User: The target is 3-oxoacyl-[acyl-carrier-protein] reductase MabA from Bacteria, and the binder is a 68-residue minibinder. All structures and outcomes here are computed, not measured: whether a substitution strengthens, weakens or preserves binding is a model's judgment.
Target sequence: MALVTGAGRGIGRAVAVRLSSQGYRVALTSRNADQLHETARACAGKSLVLPEDITSSEAIDRLFDTVEETWGGIEVLVANAGAATSAPVSRTTDEQWAQMLELNLTAPFRCIRRAIPTMLNQGHGRIVVVASVAAKKGEPYVSAYTASKHGVLGVVRSAAAEVAAKGITINAVCPGYVDSSMTERTIANIATATNRTTEQARAALEAKQPNGRLVTVDEVAEAVWLCVTNSALNGQGITIDGGGVQS
Starting binder sequence: GKSLHELIEENYDGPDPDGVARYLVRVAARVRPEDLDEFLSIFWFAVQEIGLSEEQQLEVLSALQANQ

In silico complex, binder last:
């Protein structure tokens, strides 16, 4: 039995579909019920569609209670829900700061905190946080986002150390620039606006990745699956960015 | 012409997608050719991670095109 947050699209959908194809019953949560139903239709096995706002501690408790009541436990947690914002450091308000910490740090922390007692009782568990290369590296104009992603990697490391001997692993995956359903249209629009070919526009964006291409959602899902299946991986932030961040 | 950092500092109007779109329109209208690729990276992040609507994306790109 698995729970995936942010499961309505993108990486979260790819992870949910991958876990389902491997025989997991998958509980799917996000704020968008329609997108969750799309993900559920793509899953090969049984799924639960559980629309919730995971910034609420009560919503997190309901999610876990529902899955435990329905399926008897949770073997895999994938904490993928998050958000981004940008501002110059000098223009980052206390509200922006608090929002990034709440969504990207406090919410996944609460999920980890809630999952651990169940997993200790089971003697088995796998927790994977979908973080970002921003957990390891700074970029301009994303200081609150970056702080939140560095922070969640810290939670992963500390929690993993606490429960290492208890049959539980806790890891992060740290993707670089990931391809999306909007990528081709965005590149075409950029090419038009800059009098470039689509290949030139794509190359300029992909140049930030040393291997010259974006990461696919399936590549991220493969890394998550590795964290689920390989118990020697524990307390790690696994970078999936084509070689940009080597820590 | 002003650097990309100077333009962003002067024009910032976030953090929600509407505010991000507004300031990126203003920056796109004045960005120097040598800063174009860095601007496009910032725009890309806004599209992918912040969630600019297609209408907002086209507003930014229209301003960029007019700056050419």
């Amino acid at each position: 039995m698995a729970l995936v947050t942010g499961a309505g699209r993108g990486i979260g959908r790819a992870v949910a579909v991958r876990l389902s194809s491997q025989g997991y019953r998958v509980a799917l949560t996000s704020r968008n019920a329609d997108q969750l139903h799309e993900t559920a239709r793509a899953c090969a096995g049984k799924s639960l569609v559980l629309p919730e706002d995971i910034t609420s501690s009560e919503a997190i408790d309901r999610l876990f209670d529902t899955v435990e009541e329905t399926w008897g436990g949770i073997e895999v947690l994938v904490a993928n829900a998050g958000a981004a914002t940008s501002a110059p450091v000098s223009r980052t308000t206390d509200e922006q700061w608090a929002q990034m910490l709440e969504l990207n740090l406090t919410a996944p922390f609460r999920c980890i905190r809630r999952a651990i007692p169940t997993m200790l009782n089971q003697g088995h568990g796998r927790i994977v946080v979908v973080a970002s290369v921003a957990a390891k590296k700074g970029e301009p104009y994303v200081s609150a986002y970056t702080a939140s992603k560095h922070g969640v990697l810290g939670v992963v490391r500390s929690a993993a150390a606490e429960v290492a001997a208890k049959g539980i692993t806790i890891n992060a995956v740290c993707p670089g620039y990931v391809d999306s359903s909007m990528t081709e249209r965005t590149i075409a629009n950029i090419a038009t606006a800059t009098n470039r070919t689509t290949e030139q526009a794509r190359a300029a964006l992909e140049a930030k990745q040393p291997n010259g291409r974006l990461v696919t959602v399936d590549e991220v899902a493969e890394a998550v699956w590795l964290c689920v299946t390989n118990s020697a991986l524990n307390g790690q932030g696994i970078t999936i960015d084509g070689g940009g961040v080597q820590s | 012409g002003k650097s990309l950092h100077e333009l962003i500092e002067e024009n910032y109007d976030g953090p929600d997608p509407d505010g991000v779109a507004r300031y990126l329109v203003r920056v796109a209208a004045r960005v120097r050719p040598e800063d174009l690729d860095e601007f496009l990276s910032i725009f890309w992040f806004a599209v992918q991670e912040i969630g600019l609507s297609e209408e907002q994306q086209l507003e930014v790109l229209s301003a960029l095109q007019a700056n050419q």
The first step is Y12D + P15F, both in a binder loop. What happens?

Reply: Predicted binding is reduced, so the starting design stays the reference. There, the binder's Y12 packs on the target's S86, A87, P88 and R91, and its side chain hydrogen-bonds to Q96 and to the backbone of S86. D12 only grazes R91. F15 moves onto the patch Y12 covered, and its backbone bonds to T85 and Q96, yet this doesn't compensate. A likely reason is that a small acid can't replace a broad aromatic ring that also offers a hydroxyl.

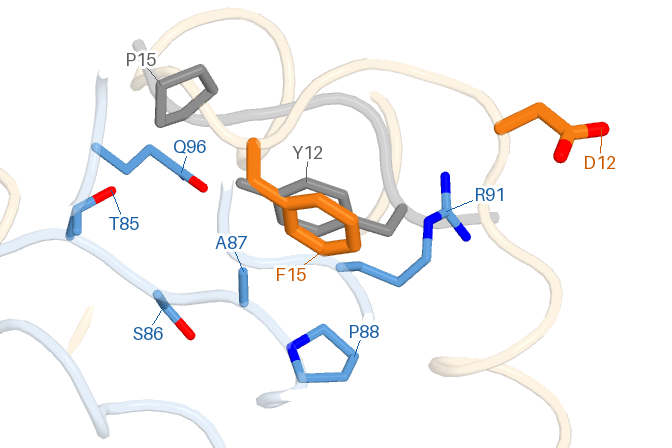
Y12D and P15F on the binder, with the old side chains in gray, the new ones in orange and the target's T85, S86, A87, P88, R91 and Q96 in blue. These views use one predicted model apiece and draw its polar contacts as dashes; only those that persist from model to model count as bonds in the text.

User: Next, Y12S + I50F. Position 50 is in the binder's helix 3. How does that pair fare?

Reply: The modelled interaction becomes much weaker, and the reference stands. F50 still packs on the target's A84 and T85, as I50 did. S12 keeps only slight contact with A87, P88 and R91, and both side-chain hydrogen bonds of Y12 are gone. The binder's Y23 gains a bond to S86, which doesn't rescue the design. Serine has a hydroxyl but little surface, which probably contributes, though the two substitutions aren't separated.

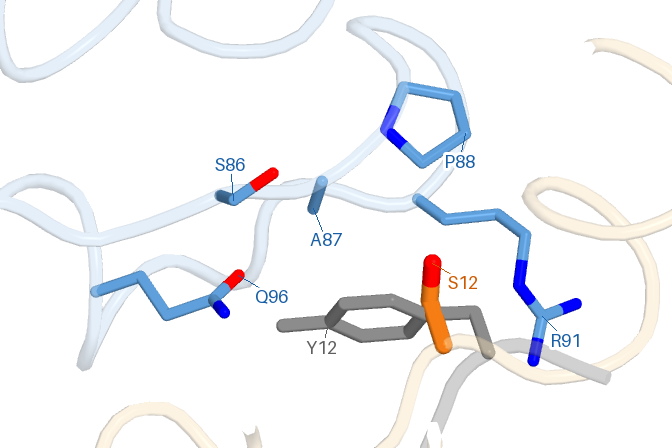
Y12S on the binder, beside the target's S86, A87, P88, R91 and Q96.

User: What about E10Q + I50R, with position 10 in helix 1?

Reply: Predicted binding is essentially unchanged, and the reference is kept. Residue 10 lightly touches the target's R91 both before and after, so little rides on it. R50 still packs on T85 and swaps its packing on A84 for a side-chain hydrogen bond to that residue's backbone. Position 50 seems to accept a long polar side chain as well as a greasy one, perhaps because a new polar contact offsets the lost packing.

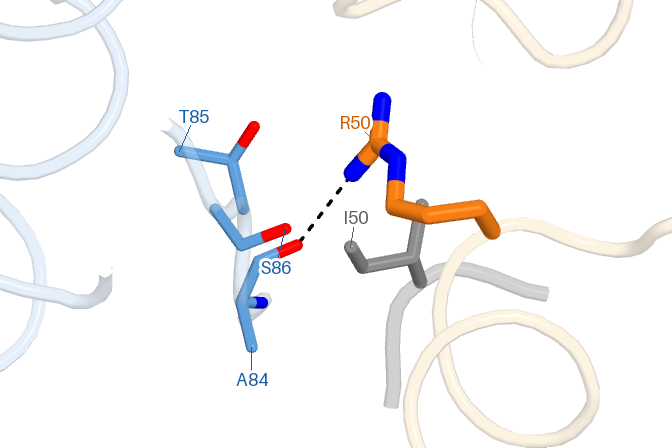
I50R on the binder, near the target's A84, T85 and S86.

User: Then L40F in helix 3, together with Q65I in helix 4?

Reply: This pair is predicted to bind less well, so it isn't carried forward. The contacts don't clearly explain why. F40 keeps L40's packing on the target's I190 and adds T194, while the binder's L36 loses its own contact with T194. I65 packs on A193 just as Q65 did. One possibility is that the larger ring crowds its neighbor, but that is only an inference.

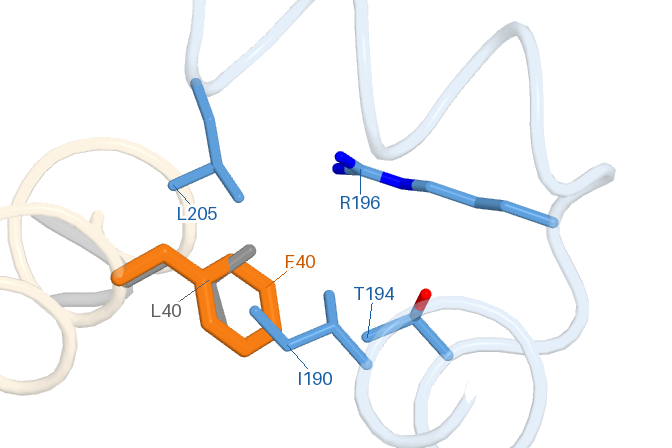
L40F on the binder, with the target's I190, T194, R196 and L205.

User: Y12F + I50R keeps an aromatic ring at position 12. Is that enough?

Reply: No: the modelled interaction gets weaker, and the reference remains. F12 still packs on the target's A87, P88 and R91, but it loses contact with S86 and both hydrogen bonds, to Q96 and to the backbone of S86. R50 packs on A84, T85 and S86 and bonds to the backbone of S86. Since I50R appeared earlier in a step with no change, suspicion falls on the missing hydroxyl at position 12, though this pair can't prove it.

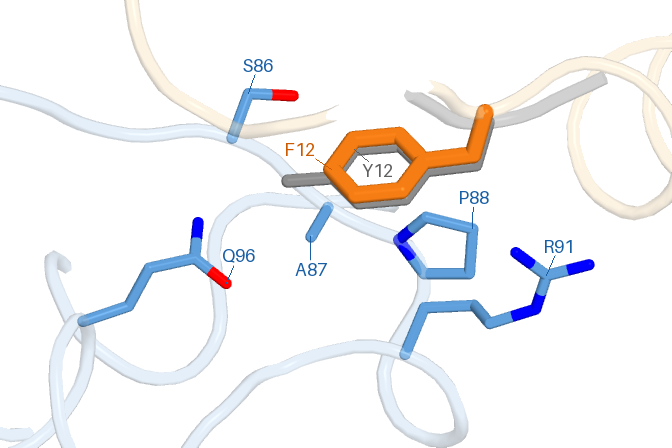
Y12F on the binder, facing the target's S86, A87, P88, R91 and Q96.

User: How about E9D in helix 1 with Y23D in helix 2?

Reply: Predicted binding drops, and the reference holds. E9 packs on the target's P88, hydrogen-bonds to S90 and makes a backbone bond to R91. D9 keeps the backbone bond and gains a salt bridge with R91, but loses P88 and S90. Y23 grazes S86, whereas D23 has no steady contact. The unchanged Y12 also loses its hold on S86. The shorter acid's reduced reach may matter, but the blame can't be divided.

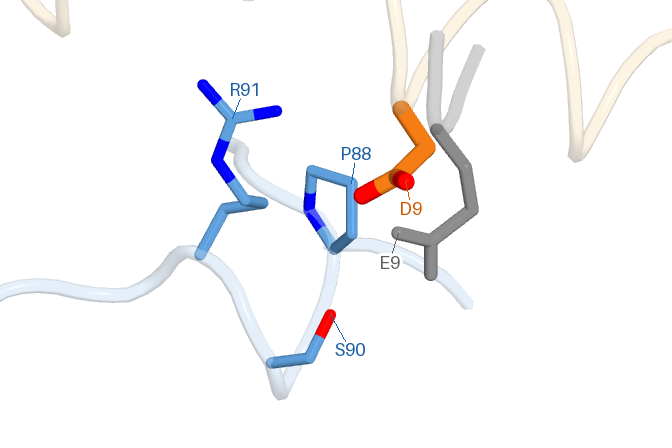
E9D on the binder, with the target's P88, S90 and R91.

User: Now three at once: Y12S + P15F + F45T, the last in helix 3.

Reply: The result is weaker predicted binding, with no new reference. S12 packs only on the target's P88, though its backbone bonds to R91. F15 packs on T85, Q96 and M100. F45 had packed on A84 and V142, while T45 merely grazes Y177. The binder's E49 gains a hydrogen bond to Y145. Two aromatic side chains give way to small polar ones, which plausibly costs more surface than F15 restores.

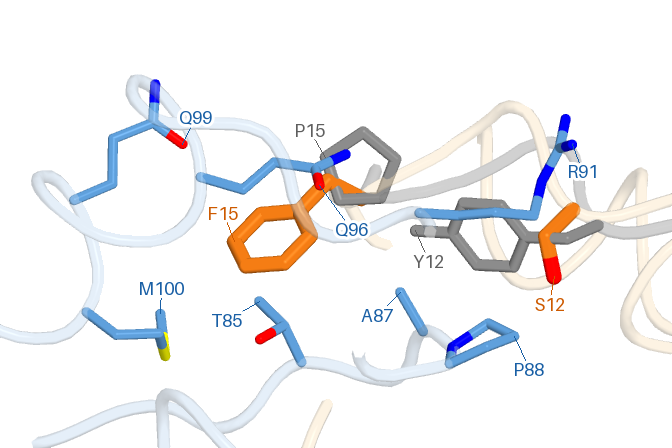
Y12S and P15F on the binder, around the target's T85, A87, P88, R91, Q96, Q99 and M100.

User: S41D + I50Q, both in helix 3?

Reply: Predicted binding is improved, and this design becomes the new reference. S41 barely meets the target's K208; D41 packs on it and forms a salt bridge. Q50 keeps the packing on T85, gives up A84 and hydrogen-bonds to S86. The binder's F45 also gains contact with T85 and S86, and E49 with A84. Placing a negative charge beside a lysine is a sensible reason for the gain, but Q50 may share in it.

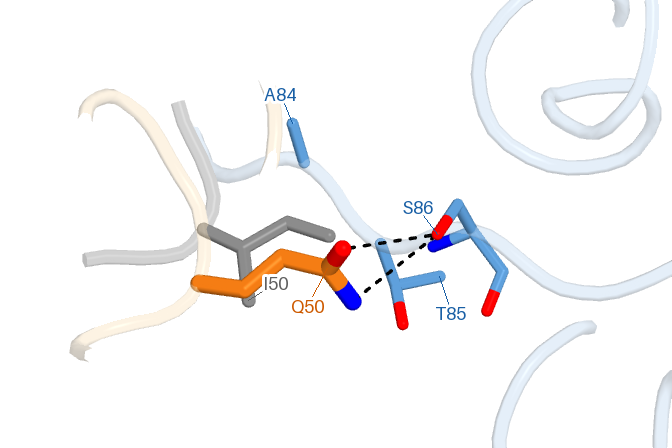
I50Q on the binder, close to the target's A84, T85 and S86.

User: With D41 and Q50 now in the reference, what does Y12F + F45L do?

Reply: It greatly reduces predicted binding, so the reference doesn't move. F12 retains the packing on the target's S86, A87, P88 and R91 and the backbone bond to R91, but loses the side-chain bonds to Q96 and to the backbone of S86. F45 had packed on A84, T85, S86 and V142; L45 has no steady contact. Losing the ring at position 45 and the hydroxyl at 12 would both be expected to hurt, in proportions this step can't show.

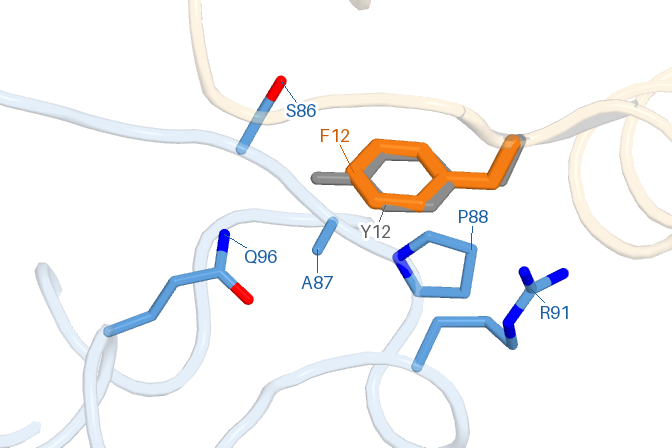
Y12F on the binder, by the target's S86, A87, P88, R91 and Q96.

User: And V20T + Y23W in helix 2, plus Q65K in helix 4?

Reply: The model sees no real difference, and the reference stays. Residue 20 has no steady contact with the target in either form. W23 grazes S86, as Y23 did, and K65 still packs on A193. Elsewhere, the binder's F45 loses T85 and S86 and E49 loses A84, while P15 gains T85 and L58 gains N189. The substituted positions keep much the same contacts, which fits the flat outcome.

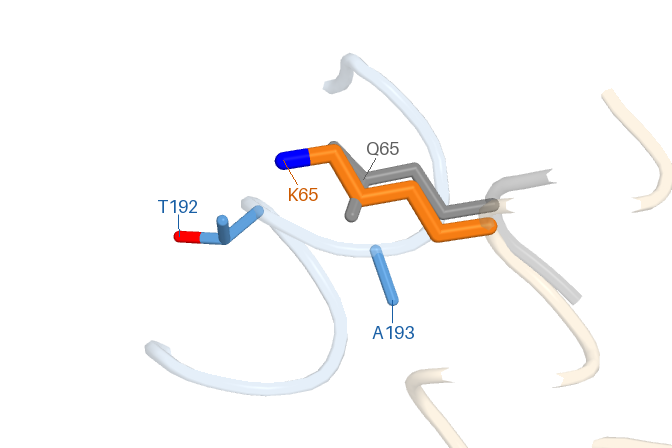
Q65K on the binder, next to the target's T192 and A193.

User: I8A + E9V + Y23W, the first two in helix 1?

Reply: The modelled interaction gets stronger, and this design takes over as the reference. A8 keeps contact with the target's Y141 but drops P88. V9 packs on P88 and R91 and keeps its backbone bond to R91, though E9's hydrogen bond to S90 is lost. W23 now packs on S86 and P88. A plausible reading is that more nonpolar surface gathers around P88. None of the three can be credited alone.

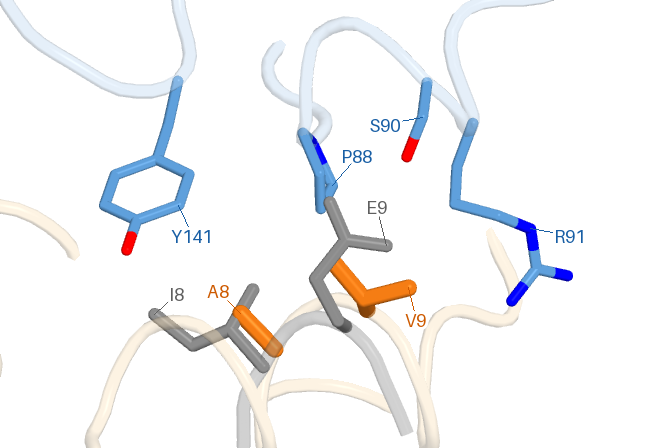
I8A and E9V on the binder, with the target's P88, S90, R91 and Y141.

User: From that reference, what about E49H + Q50V in helix 3, with Q65K again?

Reply: Predicted binding holds level, so nothing is carried forward. H49 grazes the target's A84 and Y145, where E49 packed on A84. V50 keeps T85 but loses A84 and the hydrogen bond to S86. K65 still packs on A193. The binder's P15 gains a backbone bond to T85, which may help offset the losses. Position 50 again appears tolerant, this time of a small greasy side chain.

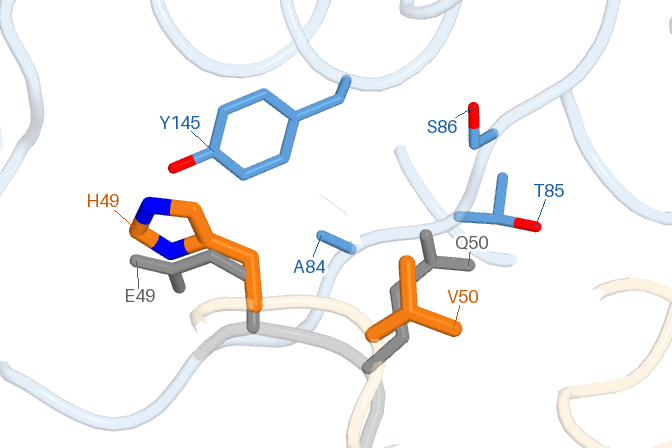
E49H and Q50V on the binder, near the target's A84, T85, S86 and Y145.

User: L40K + W44Y + F45A, all in helix 3?

Reply: The predicted loss is large, and the reference stays put. The model can't place this variant reliably, so its new contacts can't be read. What is at stake is clearer: L40 packs on the target's I190, W44 on T183, T186, L205 and L214, and F45 on A84, S86, V142 and Y145. Replacing three large nonpolar side chains with a charged, a more polar and a tiny one probably undermines the helix's hold, without showing which matters most.

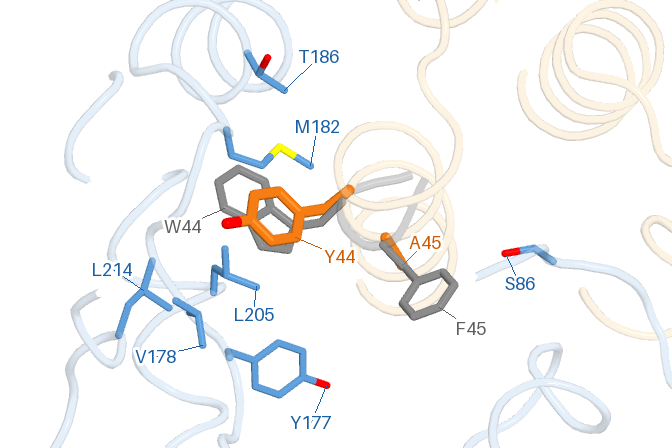
W44Y and F45A on the binder, among the target's S86, Y177, V178, M182, T186, L205 and L214.

User: H5D in helix 1, with Q65K once more?

Reply: Predicted binding is reduced, and the reference is retained. H5 packs on the target's Y141, while D5 scarcely reaches it. K65 keeps its packing on A193, and Q65K has twice been part of steps with no change, so H5D is the likelier cause. A small charged side chain is probably a poorer partner for the tyrosine's ring than histidine. The binder's F45 also loses S86, while Q50 gains a bond to that residue's backbone.

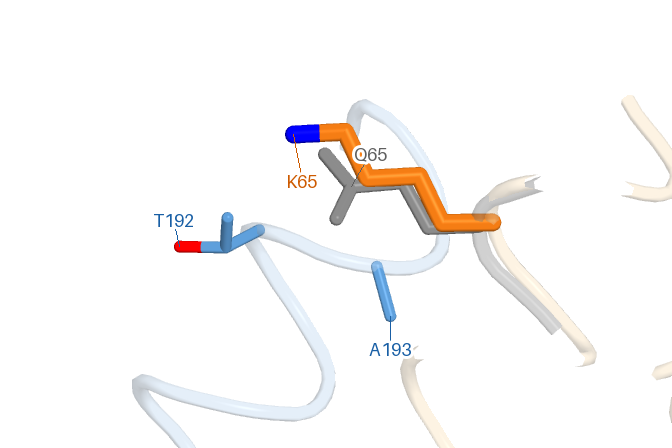
Q65K on the binder, beside the target's T192 and A193.

User: Finally, H5K + F45Y?

Reply: The modelled interaction weakens sharply, and the reference is unchanged. K5 only brushes the target's Y141. Y45 still packs on A84, V142 and Y145 but loses S86. The added hydroxyl may suit this packed spot poorly, yet the contacts alone don't account for so large a drop.

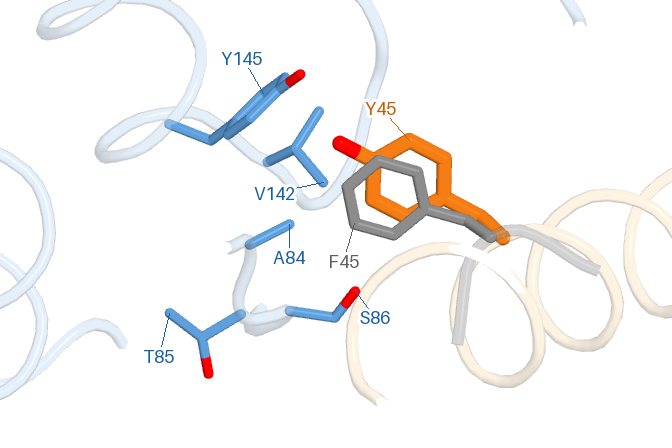
F45Y on the binder, with the target's A84, T85, S86, V142 and Y145.

User: Which design ends up best, and what does this target want from a binder?

Reply: The best prediction is the starting design with I8A + E9V + Y23W + S41D + I50Q.
Final binder sequence: GKSLHELAVENYDGPDPDGVARWLVRVAARVRPEDLDEFLDIFWFAVQEQGLSEEQQLEVLSALQANQ

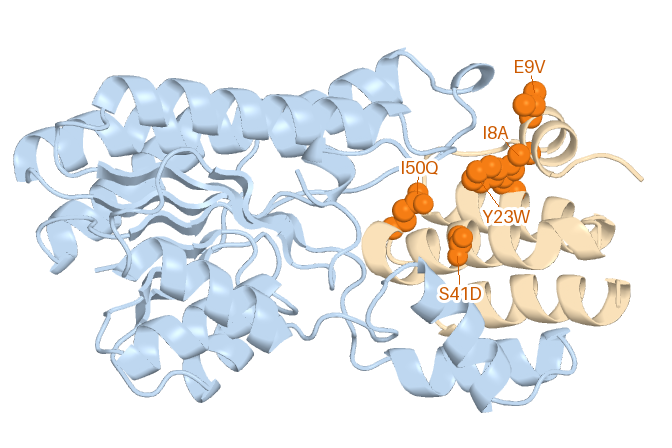
The whole final complex, with the target in pale blue, the binder in pale orange and the side chains that differ from the start as orange spheres.

The predictions favor keeping Y12 in the binder's loop: its ring covers the target's A87, P88 and R91, and its hydroxyl side chain bonds to Q96 and the backbone of S86. Aspartate, serine and phenylalanine there all appear in weakened designs, always with other substitutions.

In helix 3, they favor phenylalanine at 45, against A84, S86, V142 and Y145; leucine, threonine, alanine and tyrosine all came with losses. Keeping W44 and L40 also looks prudent, though their tests were shared. An acid at 41 suits the target's K208. D37 and E54, which form salt bridges with R196 and R185, went untested.

Around P88, valine at 9 and tryptophan at 23 belong to an improved design, while aspartate at both belongs to a weakened one. H5 seems worth keeping against Y141, since aspartate and lysine both lose that packing. Position 50 is flexible: glutamine, arginine and valine each occur without a loss. Lysine at 65 also looks tolerated.

What to avoid, then, is shrinking or charging the side chains that pack on the target, or assuming that a similar ring will do the same job.